# Reading a minibinder interface on a Frankia head decoration protein

The target, a head decoration protein from an unclassified Frankia: MRDAMTIYRVPEGPLNLNPNSQTFSKPEDHSWLRSADGTQYPISITLDYSLFGSTPFPGLIVRSGTVLGKVTASGKYGPYKSDASDGTQLPVGFLLATIDLTNGGLVTAGADSPAALLWRGAIVAAKVPQGTGSSATTPGALDSVATTFPTDLTAVSAVEAAVIQFLSHFKVL

The starting binder, a 73-residue helical miniprotein: SRLQEEIERLLMELVRALKNGQPADEAKMARAKETIEEFANKYKDNPLGRMQAKLAQFIYQSIVALFEAQASQ

Predicted complex (target, then binder):
């Protein structure tokens, strides 16, 4: 974890070592969570930077709480987009911590990034961030409209997975 | 919510019927549609609820299309 420490006293001794002088920029905005449920065991994932445009995600900053889908071919993750056909048309969970895909500007065009996926929990839906824009095709838009239905029976197992993975794991409270 | 649990149950039963090559249970299809509509109306002002309703509607329509594909074989 090059991560936060809550409270940690400076160690005694000849050297002043602060193991928790983490750079505290702004705290994560976790107001979209109703509880800590699910935050203890997130899934390690990789974000595909090319799926996050700078228009829906200004500065290529992907906020904590963004709804994600999984790209079937690569196993990487992008924003949920109901009109997609790459697998991200199926939501699988929420981004747990804000990610800067430019790595603080070091990669201006963006690069893939490790991330943590919240795959179950209780959500404050009004606080979940959405991508900018108002069309049904805006990436990360919770109320996007699905446009294509499968007609091949080989899709039955994918339909089953959608019921199991998202409908079952996140509850509207 | 009770509605969400009922939707999950109904959709899983329909998917199971598809996996087993069984014909559509028309009463269960109608019940699923009604329950999804009730859920959508109850949670229309909640963004997660709207997404859940749209996903449930998408899954339901996919199941309809798959039963139609099965029947044409």
């Amino acid at each position: 974890m090059r991560d936060a420490m809550t409270i940690y006293r400076v160690p005694e001794g000849p050297l002043n070592l602060n193991p928790n002088s983490q750079t505290f920029s702004k705290p994560e905005d976790h107001s979209w969570l109703r509880s800590a449920d699910g935050t203890q065991y997130p899934i390690s994932i990789t974000l595909d930077y090319s799926l996050f445009g700078s228009t829906p995600f200004p500065g290529l900053i992907v906020r904590s709480g963004t709804v994600l889908g999984k790209v079937t071919a690569s196993g990487k993750y992008g924003p949920y987009k109901s009109d997609a056909s790459d697998g991200t048309q199926l939501p699988v969970g929420f981004l747990l911590a804000t990610i800067d895909l430019t790595n603080g500007g070091l990669v201006t065009a963006g690069a893939d990034s490790p991330a943590a996926l919240l795959w179950r929990g209780a959500i404050v839906a009004a606080k979940v961030p959405q991508g900018t824009g108002s069309s049904a095709t805006t990436p990360g838009a919770l109320d996007s409209v699905a446009t294509t239905f499968p007609t091949d029976l080989t899709a039955v197992s994918a339909v089953e997975a959608a019921v199991i993975q998202f409908l079952s794991h996140f509850k509207v409270l | 919510s009770r509605l969400q649990e009922e939707i999950e149950r109904l959709l899983m039963e329909l998917v199971r019927a598809l996996k087993n090559g069984q014909p559509a249970d028309e009463a269960k299809m109608a019940r699923a549609k009604e329950t999804i509509e009730e859920f959508a109306n109850k949670y229309k002002d909640n963004p997660l609820g709207r997404m859940q309703a749209k996903l449930a509607q998408f899954i339901y329509q996919s199941i309809v299309a798959l039963f139609e594909a099965q029947a044409s074989q």

Binder helices 1 and 3 lie against a site that runs from a hydrophobic patch around target Ile123, Phe166 and Val172, along the helix bearing Val163, to the loop from Leu142 to Leu153. All structures and binding effects here are model predictions, not experimental findings.

Each mutant is made from the best design so far, the incumbent, and compared with it. Residues numbered 80 or higher belong to the target, and lower ones to the binder.

## The hydrophobic patch

Verdict on E8D+L48I+L66R? Binder Glu8 touches target Leu167 and Ser168, Leu48 sits against Ile123, Ala125, Phe166 and Val172, and Leu66 meets Leu153 and Val156.

Result: Predicted to be detrimental. No reliable complex emerges, so blame cannot be assigned, though arginine seems ill suited to Leu66's nonpolar partners.

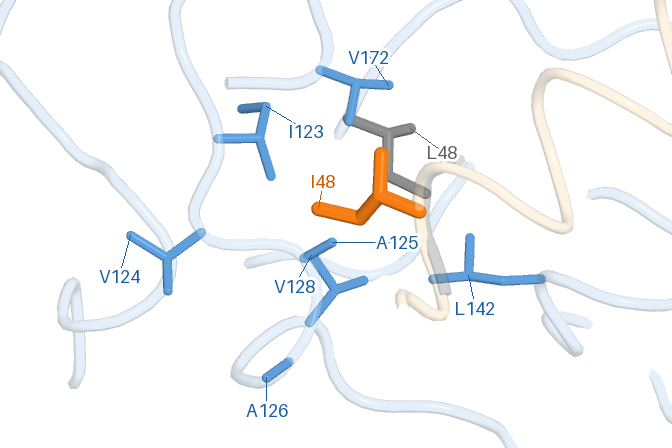
L48I, overlaid on the earlier pose near Ile123, Ala125 and Val172, with the old side chain gray, the new one orange and target residues blue. These views use one predicted model apiece and draw its polar contacts as dashes; the text counts only contacts that most of the models share.

True or false: K19Y+L48I+Q73K would cost the binder some binding. Lys19 touches target Val156 and forms a salt bridge with Glu160, Leu48 occupies the patch, and Gln73 grazes Leu153.

Result: True, binding is predicted to fall, and placement is again uncertain. Tyrosine cannot form the salt bridge, and isoleucine's earlier branching may fit the patch poorly.

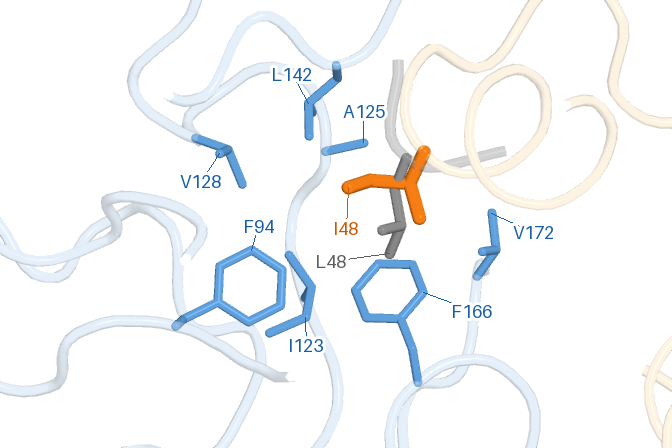
L48I beside target Phe94, Ile123, Phe166 and Val172.

Does G49S+M51D improve complementarity? Gly49 just reaches target Val172, while Met51 nestles against Tyr80, Leu142 and Phe166.

Result: No, predicted binding worsens, with no trustworthy pose. A charge among those hydrophobic side chains is the likelier culprit.

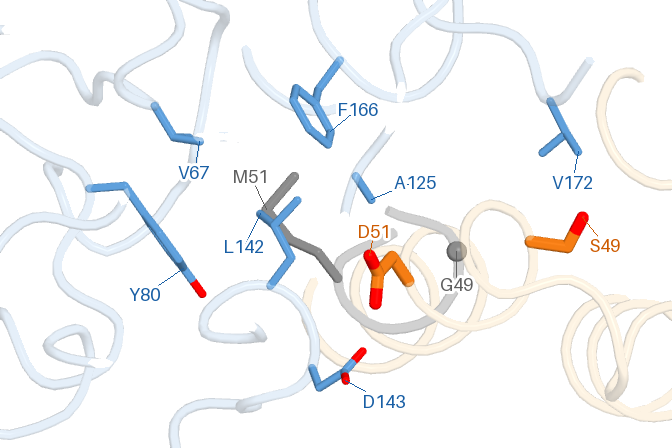
M51D and G49S near target Tyr80, Leu142, Phe166 and Val172.

## The target loop and the binder helices

What happens to binding with K54R+Q61H? Lys54 rests on target Asp143, and Gln61 on Phe149.

Result: Binding probably improves greatly, and this mutant becomes the incumbent. Arg54 meets Val145, His61 brushes Phe149 and Asp152, and binder Phe58 gains Thr151, Asp152 and Leu153. The loop may settle better around helix 3, but neither mutation can be credited alone.

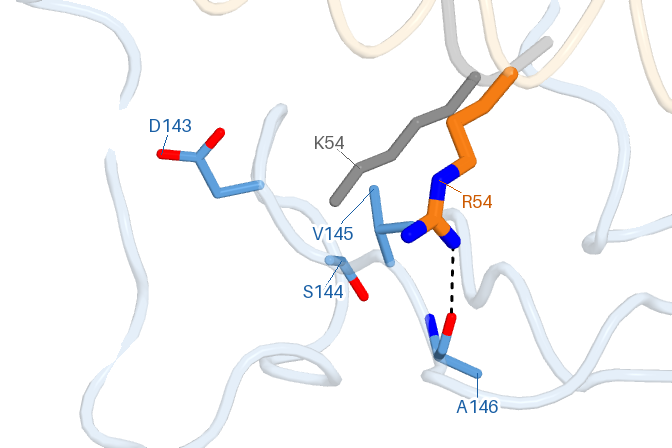
K54R beside target Asp143, Ser144, Val145 and Ala146.

Does E8K+P47T+A56I give better affinity than the incumbent has? Glu8 contacts target Leu167 and Ser168, Pro47 contacts Ala125 and Leu142, and Ala56 skims Leu167.

Result: No, predicted affinity is poorer. Lys8 keeps only Leu167, Thr47 scarcely reaches Gln130 and Leu142, and Ile56 finds no stable partner. Several small packing losses may add up.

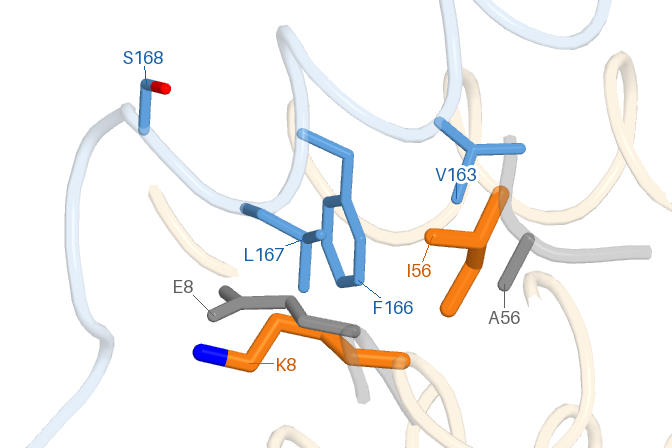
E8K and A56I near target Val163, Leu167 and Ser168.

Verdict on I59L? Ile59 lies against Ala162 and Val163 in the target's helix.

Result: Strongly detrimental in the prediction. Leu59 keeps both partners and adds Val159, but binder Pro47, Met51 and Gln52 each lose a contact. Moving the side chain's branch point may unsettle the packing along helix 3.

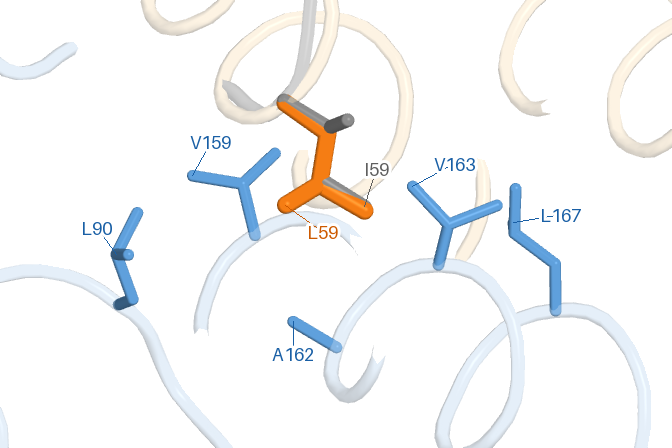
I59L near target Val159, Ala162 and Val163, with the old binder overlaid on the new pose.

## The start of helix 3 and its neighbors

True or false: L48P would weaken binding. In the incumbent, Leu48 presses on target Ile123, Phe166 and Val172.

Result: True, the predicted loss is large. Pro48 touches Ile123, Ala125 and Val128 but gives up Phe166 and Val172, and binder Gln4 loses its hydrogen bond to Leu167. Proline probably cannot fill the space as leucine does.

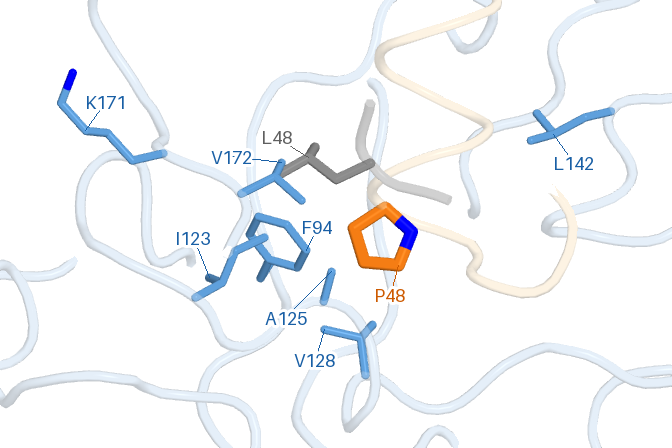
L48P among target Ile123, Ala125, Val128 and Val172.

Does L48Q+F58M make the surfaces more complementary? Leu48 holds the patch, and Phe58 spans target Gln89, Leu90 and Phe149 through Leu153.

Result: No, predicted binding worsens sharply, and the binder cannot be reliably placed. A polar amide in the hydrophobic patch is a plausible cause, though Met58 may contribute.

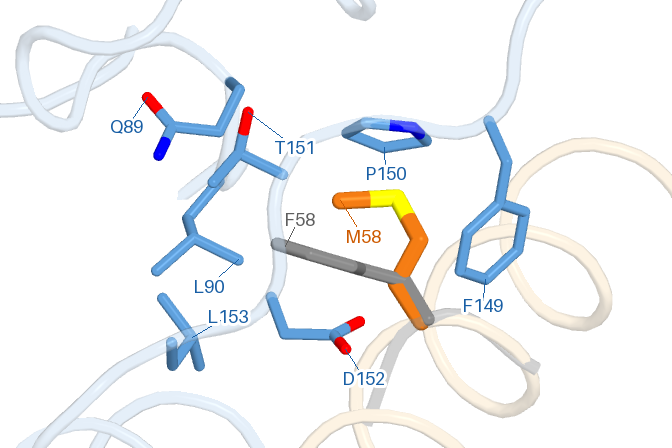
F58M, overlaid on the earlier pose near target Gln89, Leu90, Phe149 and Asp152.

What becomes of binding with Q4P+E8R+P47F? Gln4 hydrogen-bonds to the backbone of target Leu167 and Phe170, Glu8 meets Leu167 and Ser168, and Pro47 meets Ala125 and Leu142.

Result: Binding probably deteriorates severely, with no dependable pose. Proline cannot supply Gln4's hydrogen bonds and may disturb helix 1, although all three mutations remain suspects.

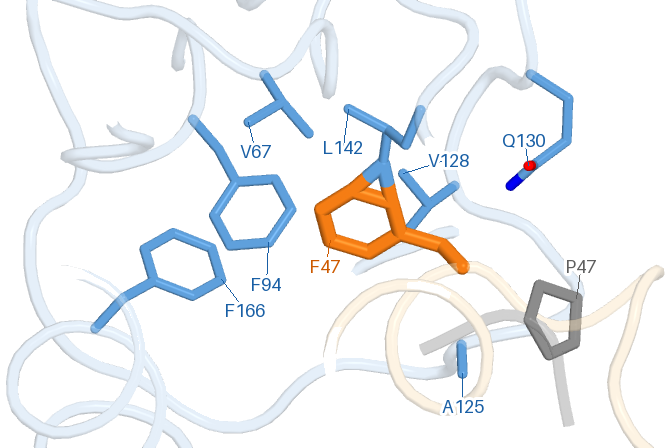
P47F near target Ala125, Val128, Gln130 and Leu142.

## The middle of helix 3 and surrounding contacts

Does F58R give better affinity than the incumbent has? Phe58 lies between target Gln89 and Leu90 on one side and Phe149 through Leu153 on the other.

Result: Yes, predicted affinity is better, and F58R is carried forward. Arg58 packs against Gln89, Leu90 and Pro150, hydrogen-bonds to the backbone of Ser82 and Gln89, and forms a salt bridge with Asp152. Its charged tip apparently satisfies polar groups that a phenyl ring cannot.

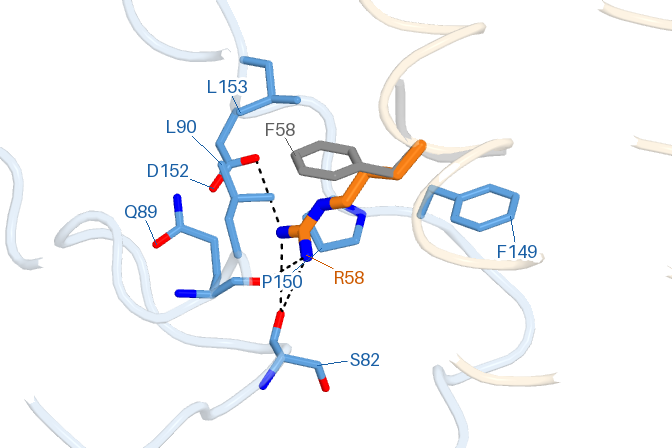
F58R among target Ser82, Gln89, Pro150 and Asp152.

Verdict on A40G+L48A+I59L? Ala40 has no lasting target contact, Leu48 now touches Ile123, Phe166 and Phe170, and Ile59 touches Val159.

Result: Predicted to be highly detrimental. Gly40 stays clear of the target, Ala48 meets Ile123, Ala125 and Val172 but neither phenylalanine, and Leu59 shifts to Ala162 and Val163. Alanine likely underfills the patch, and I59L has already fared badly alone.

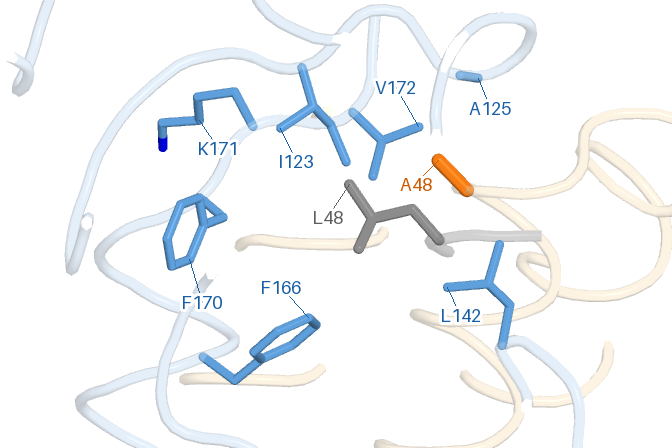
L48A near target Ile123, Ala125, Phe166 and Phe170.

True or false: Q4E+R58Q+H61V would sacrifice some binding. Gln4 bonds to the backbone of target Leu167, Phe170 and Val172, Arg58 engages Ser82, Gln89 and Asp152, and His61 has no steady partner.

Result: True, predicted binding drops. Glu4 keeps only the Val172 bond, Gln58 merely rests on Phe149 and Leu153, and Val61 remains unengaged. The lost hydrogen bonds and salt bridge probably explain the decline.

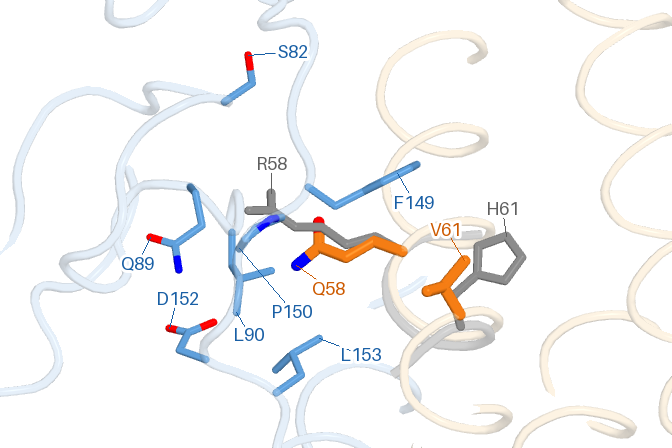
R58Q and H61V near target Ser82, Gln89, Phe149 and Asp152.

Does E8Q+Y43I+S62L improve the fit? Glu8 touches target Ile164 and Gln165 and hydrogen-bonds to Ser168, Tyr43 covers Val172, and Ser62 meets Leu153.

Result: No, modelled binding is much worse. Gln8 keeps the Ser168 bond but packs on Val163, Ile43 hardly reaches Val172, and Leu62 adds Val159. Binder Gln4 also loses its Val172 bond, yet these changes do not clearly explain so large a drop.

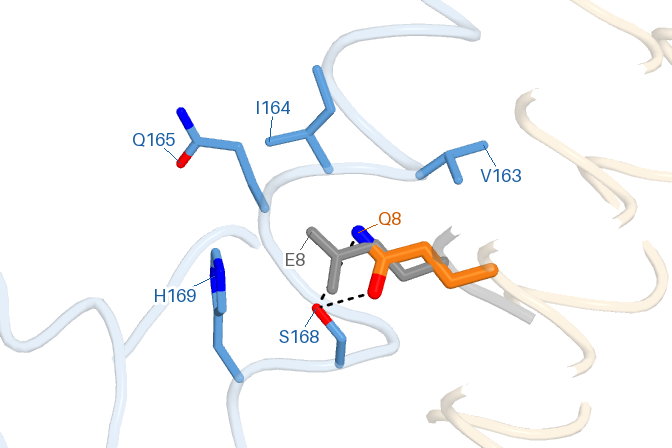
E8Q beside target Val163, Ile164, Gln165 and Ser168.

What happens to binding when the Arg58 incumbent carries I59L alone? Here Ile59 contacts target Val159.

Result: Binding probably deteriorates. Leu59 adds Ala162 and Val163, while binder Ser62 loses Leu153. Side-chain shape again seems to matter more than extra contacts.

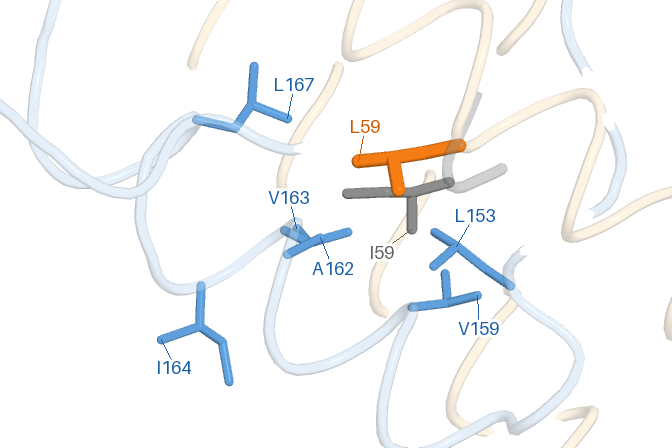
I59L against target Val159, Ala162 and Val163.

## Around Phe166 and Leu167

Does A40G+P47M+Q52I give better affinity than the incumbent has? Ala40 sits off the interface, Pro47 touches target Ala125 and Thr132, and Gln52 contacts Phe166 and Leu167 while bonding to the backbone of Phe166 and Phe170.

Result: Yes, computed affinity is better, making this the incumbent. Gly40 remains without a partner, Met47 reaches Gln130, and Ile52 packs against Phe166 and Val172. Nonpolar packing may outweigh the lost hydrogen bonds, but no mutation is isolated.

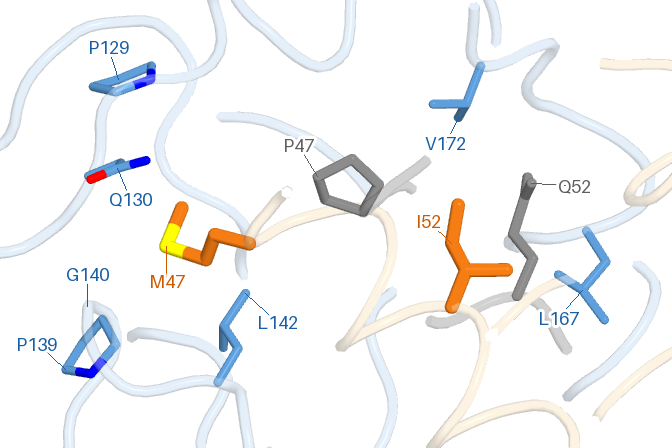
Q52I and P47M near target Gln130, Leu142, Leu167 and Val172.

Verdict on E8F+L55N+I59L? Glu8 touches target Leu167 and bonds to Ser168, Leu55 sits against Pro91, Phe166 and Leu167, and Ile59 meets Ala162 and Val163.

Result: Very detrimental, the model predicts. The binder shifts, with Phe8 on Ile164, Asn55 hydrogen-bonded to Tyr80, and Leu59 on Val159 and Glu160. Losing Leu55's hydrophobic contacts probably compounds the cost of I59L.

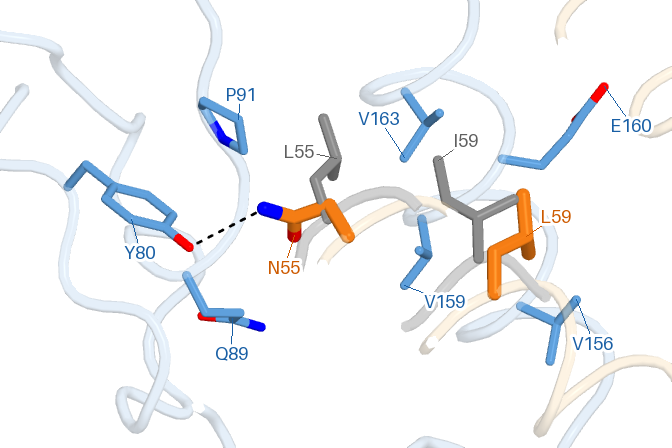
I59L and L55N near target Tyr80, Pro91, Val159 and Val163.

## What the target wants

The best design combines A40G+P47M+Q52I+K54R+F58R+Q61H. It is predicted to bind far better than the start, with a confidently modelled interface.

Its sequence: SRLQEEIERLLMELVRALKNGQPADEAKMARAKETIEEFGNKYKDNMLGRMIARLAQRIYHSIVALFEAQASQ

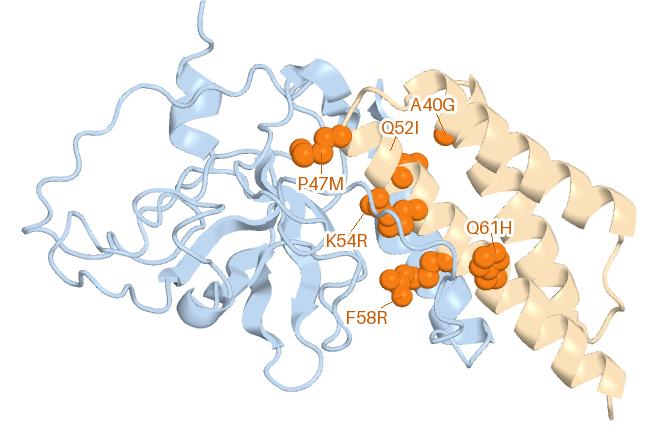
The whole final complex, with the target pale blue, the binder pale orange and side chains that differ from the start as orange spheres.

The predictions favor a hydrophobic face on binder helix 3: Leu48, Met51, Ile52 and Leu55 over the target surface around Phe166 and Val172, and Ile59 against Ala162 and Val163. They favor Arg58 for pairing with Asp152 and nearby backbone, the only gain traced to a single mutation. Arg54 with His61, and Met47 with Ile52 and Gly40, are supported only as groups.

On helix 1, the models favor keeping Gln4 for backbone hydrogen bonds, Glu8 for Ser168 and Lys19 for Glu160, though these were changed only in combinations. They argue most directly against leucine at 59 and proline at 48. Less directly, they disfavor other replacements for Leu48 and polar or charged side chains at 51 and 55.